The surface covered by the binder is a patch of helix and adjoining loop on a transcriptional regulator from Bacilli, with aromatic, aliphatic and acidic side chains lying close together. The binder is a nanobody, which reaches this patch with its CDR loops. Nothing here has been measured: every structure and every outcome is a computed prediction.

Target sequence: MNETTLCPRLAKAMDLIGKRWTGLILYQLLDGSQRFNEIESALPVSGRLLSERLKELEKEGLVERKVYSEVPVRVEYSLTEKGRALEGAIRNIESWATNWL

Starting nanobody: QVQLVESGGSLVQPGGSLRLSCAASGRTSSLHIVGWFRQAPGKEREFVAAINLMFDKTNYADSAKGRFTLSRDNTKNTVYLQMNSLKPDDTAVYYCAARVGPGRSSDEEKYDYWGQGTQVTVSS

The predicted pose of the binder on its target:
Amino acid sequence: MNETTLCPRLAKAMDLIGKRWTGLILYQLLDGSQRFNEIESALPVSGRLLSERLKELEKEGLVERKVYSEVPVRVEYSLTEKGRALEGAIRNIESWATNWL
Amino acid sequence: QVQLVESGGSLVQPGGSLRLSCAASGRTSSLHIVGWFRQAPGKEREFVAAINLMFDKTNYADSAKGRFTLSRDNTKNTVYLQMNSLKPDDTAVYYCAARVGPGRSSDEEKYDYWGQGTQVTVSS
């Protein structure tokens, strides 16, 4: 938890995005709706941790989980409007990393 | 502007091995995924394997698992597909493809750059 509270909303955003894998999961989902195993195959994250992060992102309204009644059941994850609104910030971090790291 | 050049396709007997190469040139630093697709005569082009360049994480179609191995040479912008235990069903034109941006490696329509293809024929 960041103890600096100059802007409560910014502090909350940094706490959320700063959790391990959260930014890269959002980055992966910029491409569109994906199944759990498709996200997992793109990132060196454990299935358990990926599941925890996706549940948290769903709770925060950044990701939605859609269940399709098929045989077998198909479950996909996608960015909500709120989650998509982070695309610019994620792209700027990517650009900064390319230029400076 | 990225160009992809495949090589290594040839005629091989069943049970044999081949190594395909995909050399990338141009603005390759923007690439996130390099993949291999194949198209047999009269069939739709299908995903074979891909490597996510951010983490060197590979992904394989079921038909390729256990027999094919992707690797890359970081210094030469080249991706290799080692194909072992080849079967007549592996006969196809093999295409190297690359995409900018994150996403599913199997989404053929999302790949931005394609090579011309290299023919692999498995026949006795």
């Amino acid at each position: 938890m960041n103890e600096t509270t100059l802007c409560p909303r910014l502090a909350k955003a940094m706490d959320l995005i700063g959790k391990r894998w959260t930014g890269l999961i959002l980055y992966q989902l910029l491409d569109g709706s994906q199944r759990f195993n498709e996200i997992e195959s793109a990132l060196p994250v454990s299935g358990r941790l990926l599941s925890e992060r996706l549940k948290e992102l769903e709770k925060e309204g950044l990701v939605e989980r859609k269940v399709y009644s098929e045989v077998p059941v198909r479950v996909e994850y996608s960015l909500t409007e709120k989650g998509r609104a982070l695309e610019g910030a994620i792209r700027n971090i990517e650009s900064w990393a390319t230029n400076w790291l | 502007q990225v160009q992809l050049v495949e090589s290594g396709g040839s005629l091989v007997q069943p049970g044999g091995s081949l190594r395909l190469s995909c050399a990338a040139s141009g603005r390759t630093s923007s690439l996130h995924i390099v993949g291999w697709f194949r198209q047999a005569p009269g069939k739709e082009r299908e995903f074979v394997a891909a490597i996510n360049l951010m983490f060197d994480k590979t992904n394989y179609a079921d038909s390729a698992k256990g027999r094919f191995t992707l690797s890359r040479d970081n210094t030469k912008n080249t991706v290799y597909l080692q194909m072992n235990s080849l079967k007549p069903d592996d006969t196809a034109v093999y295409y190297c493809a690359a995409r900018v941006g994150p996403g599913r490696s199997s989404d053929e329509e999302k790949y931005d750059y394609w090579g011309q293809g290299t023919q692999v024929t498995v026949s006795s």

Residues are numbered sequentially along each chain, not by an antibody scheme. Each candidate carries mutations in the nanobody and is compared with the template, the best design up to that point.

## S29D with R104F

Q: Binder S29, in CDR1, has no steady target contact. R104, in CDR3, forms a salt bridge with target E38, hydrogen-bonds to the S33 backbone and packs against Q34 and E38. True or false: S29D with R104F is predicted to favor binding.

A: False; predicted binding is strongly disfavored, and no reliable pose emerges. Phenylalanine cannot reproduce arginine's polar contacts, though this pair alone cannot show which mutation is responsible.

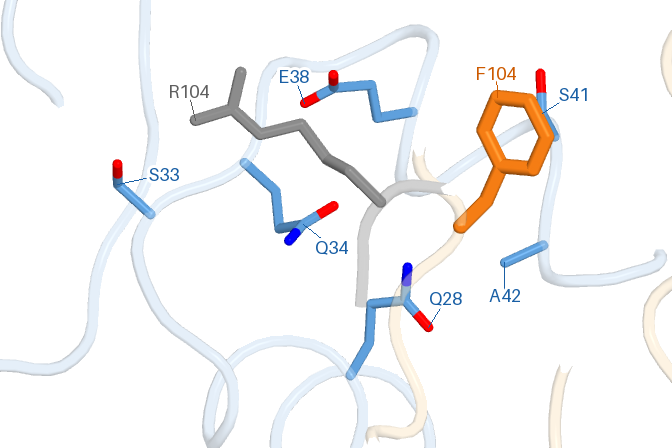
R104F is shown near target S33, Q34 and E38, with the old side chain in gray, the new one in orange and target residues in blue. These views use one predicted model apiece and draw its polar contacts as dashes; the text follows the consensus of the predictions, so the two can differ.

## R99S with D107R

Q: In CDR3, R99 forms a salt bridge with target D31, while D107 sits close to that same negative charge. Could R99S with D107R cost the binder some of its predicted grip?

A: Yes, the modelled grip loosens, and the binder's placement becomes uncertain. Removing the repulsion at 107 may not make up for losing the salt bridge at 99.

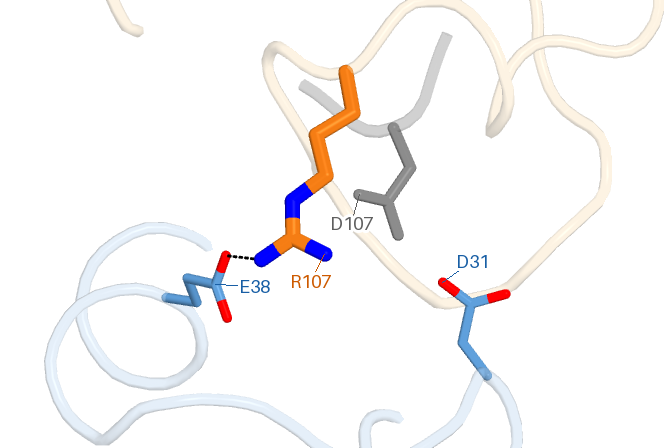
D107R is shown with target D31 and E38.

## P102V with G103T

Q: In CDR3, P102 rests on target Y27 and Q28, and the G103 backbone hydrogen-bonds to Q28. Does P102V with G103T disrupt the predicted association?

A: Yes, severely, and the model settles on no clear arrangement. Proline and glycine have distinctive backbone preferences, so two β-branched replacements may reshape the loop.

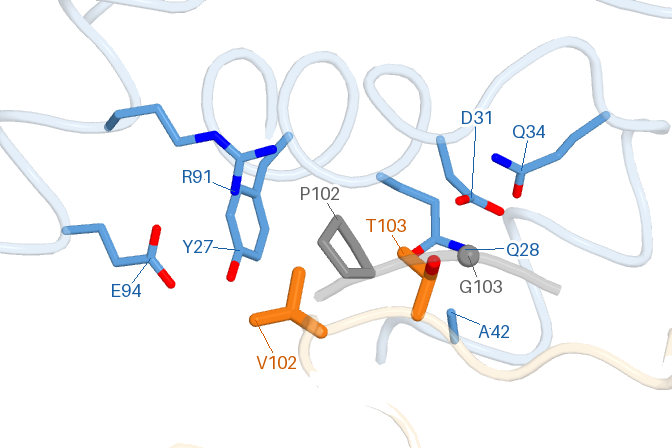
P102V and G103T are laid onto the template's pose near target Y27, Q28 and D31.

## R104F alone

Q: Suppose R104F were the only mutation, replacing the arginine that contacts target S33, Q34 and E38. Would the nanobody be predicted to become a poorer binder?

A: Yes, a much poorer one, with no dependable pose. In this loop, the ring apparently offers nothing to offset the lost salt bridge and hydrogen bond.

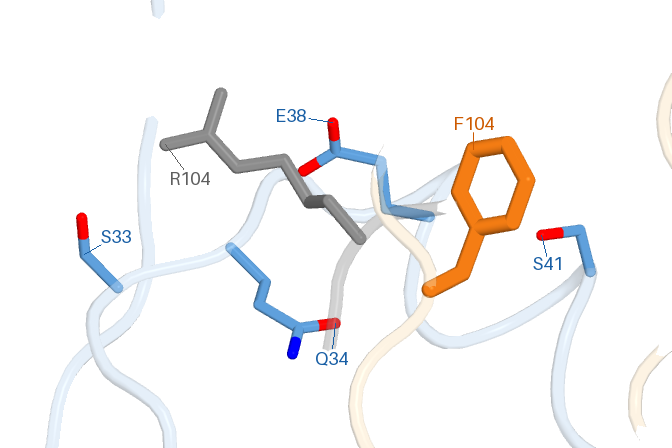
R104F is shown with target S33, Q34, E38 and S41.

## K57Y with P102T

Q: K57, in CDR2, hydrogen-bonds to the backbone of target E40 and L43 and lies against S41 and L43. Binder P102 rests on target Y27 and Q28. Does predicted binding get worse or better with K57Y and P102T?

A: Much worse, most likely, and no convincing complex forms. Losing either lysine's backbone contacts or proline's rigidity could be responsible.

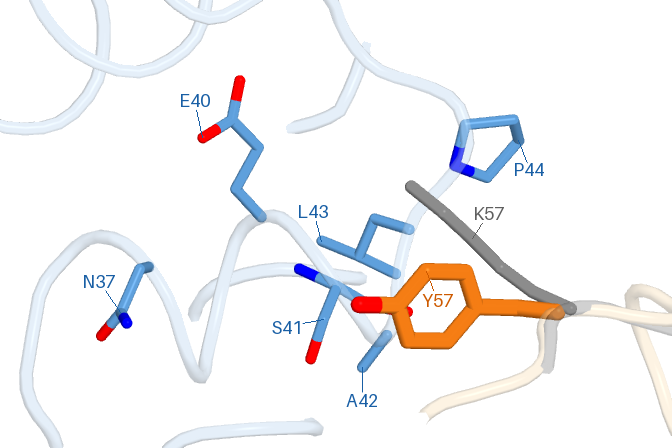
K57Y is laid onto the template's pose beside target E40, S41 and L43.

## G103A with R104F

Q: The binder's G103 backbone bonds to target Q28, and R104 engages target S33, Q34 and E38. What is the predicted effect of G103A with R104F on binding?

A: Positive, and greatly so. This candidate becomes the template, carrying both mutations forward. A103 packs against target D31 and hydrogen-bonds to it through its backbone, F104 lies on target A42, and P102 also reaches D31. Binder M54 leaves target Y27, and K57 loses its bonds to the target backbone.

Since R104F alone fares badly, alanine makes the difference when F104 is present, perhaps by steadying a loop shape that brings the ring to A42. G103A is not tested by itself.

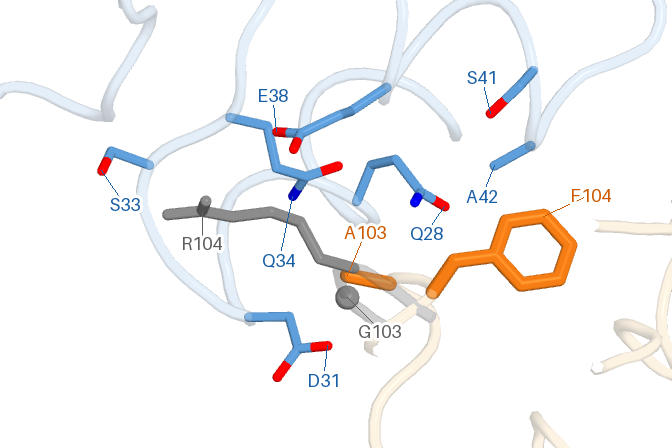
G103A and R104F are shown with target Q28, D31, E38 and A42.

## K57W with F104L

Q: In the new template, K57 touches target S41 and F104 lies on target A42. True or false: K57W with F104L is predicted to favor binding.

A: False; the prediction is far less favorable and gives no trustworthy pose. Tryptophan may be too bulky, or leucine may cover A42 less well than a flat ring.

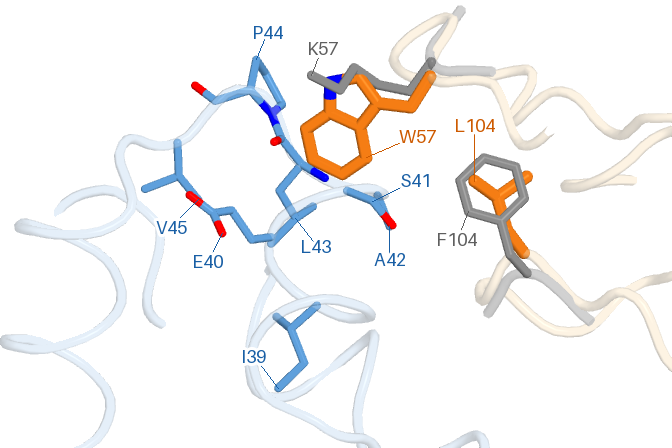
K57W and F104L are laid onto the template's pose near target S41, A42 and L43.

## P102G

Q: Binder P102 now packs against target Y27, Q28 and D31, with a backbone hydrogen bond to Q28. Could P102G weaken the predicted grip?

A: Yes, the modelled grip loosens sharply, leaving the pose unresolved. Glycine removes both the ring's packing surface and its restraint on the backbone, and both probably matter.

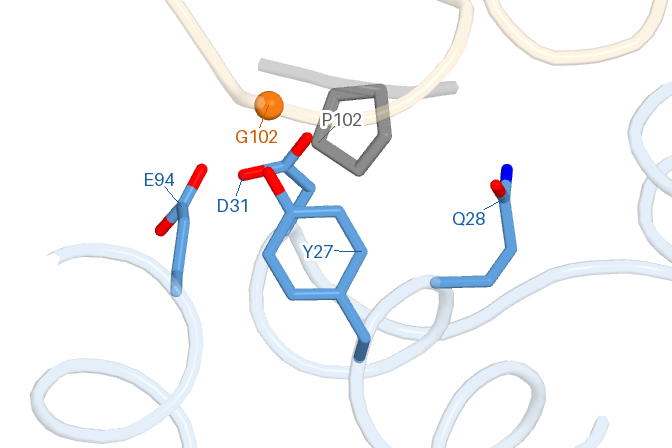
P102G is shown with target Y27, Q28 and D31.

## H32K with F55V

Q: H32, in CDR1, packs against and hydrogen-bonds to target Y27. F55, in CDR2, nestles among target W21, L24, L43 and P44. Does H32K with F55V disrupt the predicted association?

A: Yes, badly. K32 stays against Y27 without the hydrogen bond and gains a salt bridge to target E94, while V55 reaches only P44. Binder M54 shifts from target L24 to Y27. The emptied hydrophobic patch is a plausible cause, though the mutations are not separated.

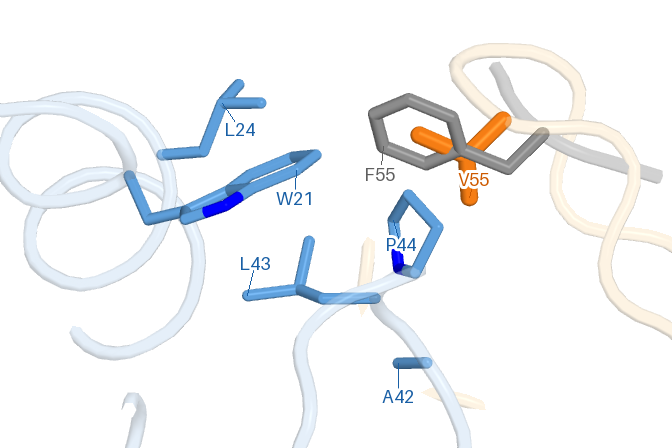
F55V is shown with target W21, L24, L43 and P44.

## F55N with R99F

Q: Binder F55 covers target W21, L24, L43 and P44, and R99 pairs with target D31. Suppose F55N and R99F were present. Would the model predict a poorer binder?

A: Yes, a far poorer one, which it cannot place with confidence. A polar amide faces a greasy patch and a nonpolar ring faces a carboxylate, so either mismatch could explain the result.

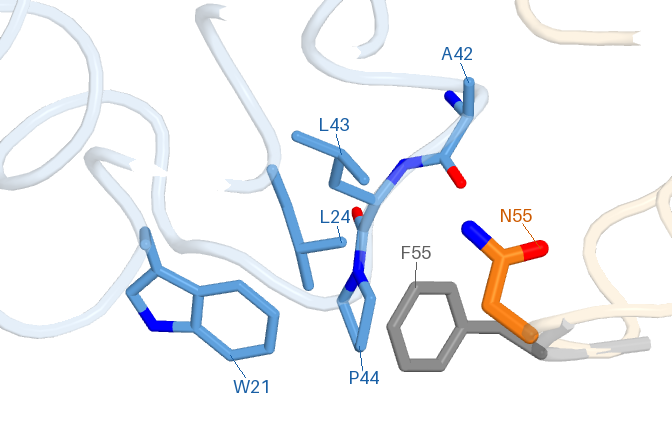
F55N is laid onto the template's pose among target W21, L24, L43 and P44.

## F55M with R99L

Q: F55M with R99L replaces the same ring on the target's hydrophobic patch and the same partner of target D31. Is binding expected to get worse or better?

A: Much worse, most likely, again without a settled pose. Keeping 55 hydrophobic is not enough here. Methionine may fit less snugly, or the missing salt bridge may dominate.

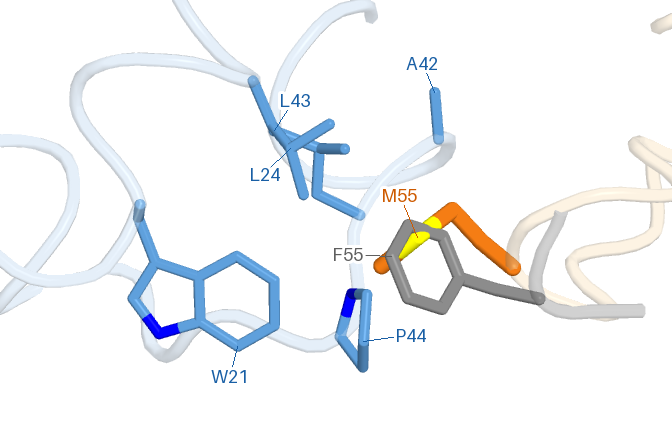
F55M is laid onto the template's pose among target W21, L24, L43 and P44.

## P102N

Q: Binder P102 sits against target Y27, Q28 and D31. What verdict describes the predicted effect of P102N on binding?

A: Negative, by a wide margin. N102 keeps the Y27 and Q28 contacts and adds a hydrogen bond to the Y27 backbone, but leaves D31. Binder M54 regains target Y27 and K57 bonds to the target's L43 backbone, while N52 loses its bond to target A42. As with glycine, the loss suggests that proline's shape is what counts, more than extra hydrogen bonds.

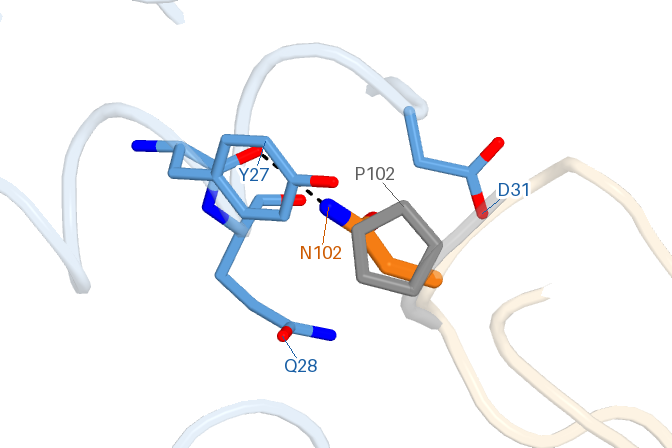
P102N is shown with target Y27, Q28 and D31.

## G101A

Q: G101, in CDR3, only grazes target D31. True or false: G101A is predicted to favor binding.

A: False; predicted binding suffers greatly. A101 packs against D31, but the hydrogen bonds from binder A103 to D31 and from binder N52 to target A42 disappear. Even a methyl group may be enough to push the loop out of position.

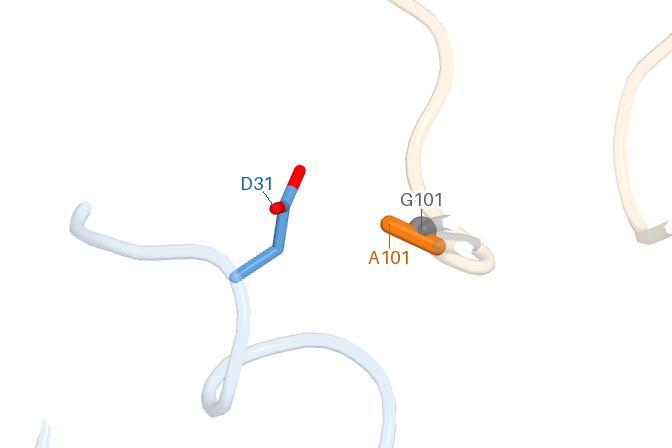
G101A is shown with target D31.

## N52D

Q: N52, in CDR2, hydrogen-bonds to the backbone of target A42. Could N52D cost the binder some of its modelled hold?

A: Yes, a great deal of it, and no credible pose remains. Aspartate is similar in size but cannot donate a side-chain hydrogen bond, and its charge would probably be unwelcome beside a backbone carbonyl.

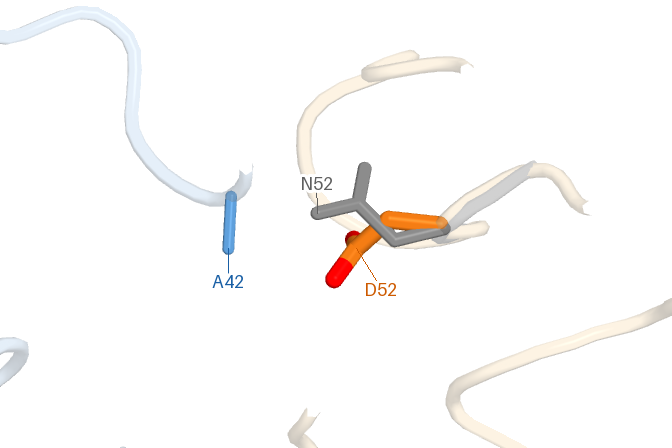
N52D is laid onto the template's pose beside target A42.

## F55Y

Q: Binder F55 contacts target W21, L24, L43 and P44. Does F55Y disrupt the predicted association?

A: Yes, the modelled association weakens. Y55 keeps L43 and P44 but loses W21 and L24. The added hydroxyl probably keeps the ring from seating fully in this nonpolar patch.

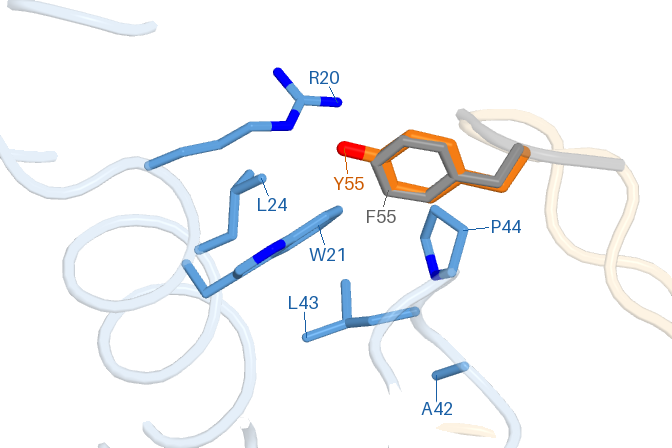
F55Y is shown with target W21, L24, L43 and P44.

## H32R

Q: Binder H32 lies against target Y27 and hydrogen-bonds to it. Suppose H32R were present. Would the nanobody be expected to bind more poorly?

A: No, it is predicted to bind better, and H32R joins the template. R32 keeps the hydrogen bond, though not the packing, and adds a salt bridge to target E94. Binder M54 also returns to Y27. Arginine seems able to serve both polar partners at once, whereas lysine, tested alongside F55V, bonds only to E94.

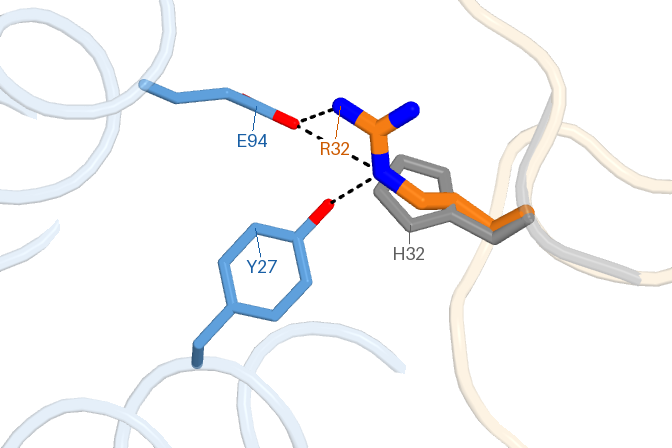
H32R is shown with target Y27 and E94.

## R32I with A103D

Q: Binder R32 links target Y27 and E94. A103 bonds to target D31 through its backbone and touches D31 and Q34. Would predicted binding get worse or better with R32I and A103D?

A: Much worse, most likely, with no well-defined complex. Isoleucine cannot make arginine's polar contacts, and aspartate would put a like charge beside D31. Either could be costly.

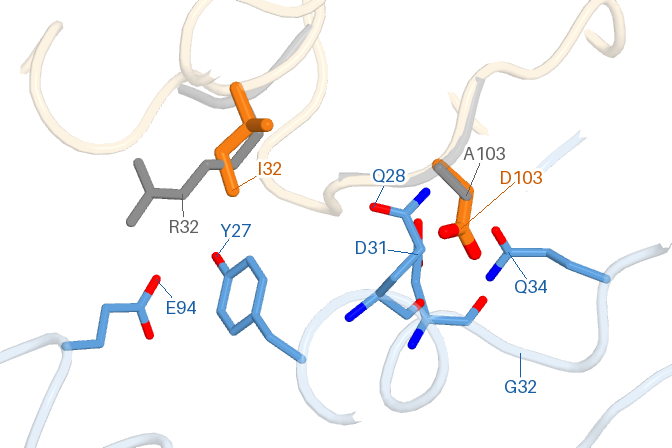
R32I and A103D are laid onto the template's pose near target Y27, D31, Q34 and E94.

## N52L with M54F

Q: In CDR2, N52 bonds to the target's A42 backbone and M54 rests on target Y27. How do N52L and M54F together affect predicted binding?

A: Negatively, and heavily so. L52 touches A42 without a hydrogen bond, and F54 stays on Y27. Losing that bond would fit the N52D result, although the bulkier residue at 54 may contribute.

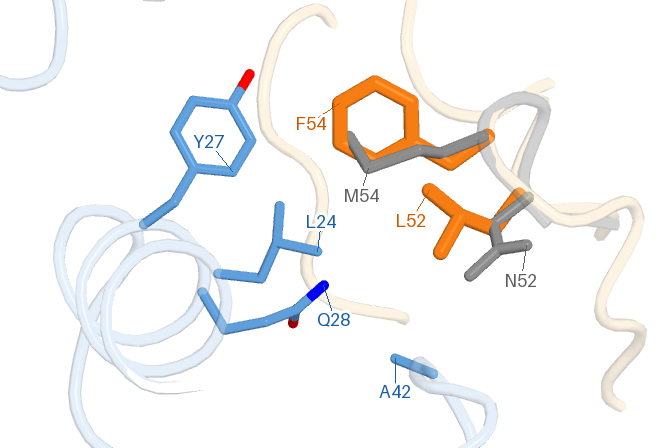
N52L and M54F are shown with target L24, Y27, Q28 and A42.

## What the target wants

The best design carries H32R, G103A and R104F. It has a confidently modelled interface and is predicted to bind far better than the starting nanobody.

Final nanobody: QVQLVESGGSLVQPGGSLRLSCAASGRTSSLRIVGWFRQAPGKEREFVAAINLMFDKTNYADSAKGRFTLSRDNTKNTVYLQMNSLKPDDTAVYYCAARVGPAFSSDEEKYDYWGQGTQVTVSS

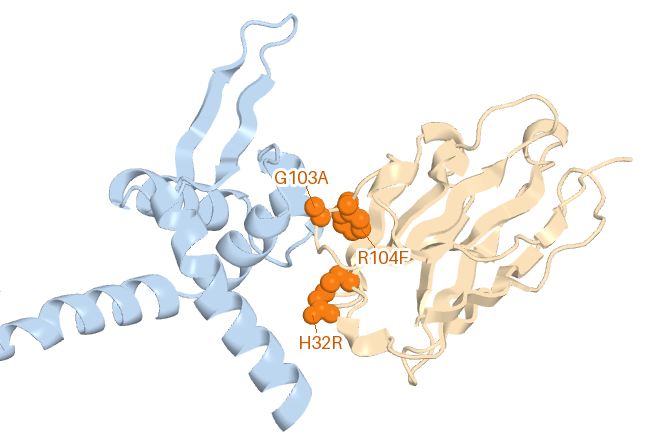
The final complex is shown with the target in pale blue, the binder in pale orange and the side chains that differ from the start as orange spheres.

The predictions favor phenylalanine at binder position 55, covering target W21, L24, L43 and P44, and a hydrogen-bond donor, asparagine, at 52 for the target's A42 backbone. They favor arginine at 32 to link target Y27 and E94. R99 opposite target D31, M54 on Y27 and K57 beside S41 and A42 also seem worth keeping, although they are only ever changed in pairs with other mutations.

In CDR3, the predictions favor a particular combination: glycine at 101, rigid proline at 102 against target Y27, Q28 and D31, small alanine at 103 against D31, and phenylalanine at 104 on A42. They argue against using F104 with glycine still at 103, adding bulk at 101, replacing the proline, adding a hydroxyl at 55 or placing an acid at 52. A new contact is no assurance of a predicted gain if it displaces those already holding the loops in place.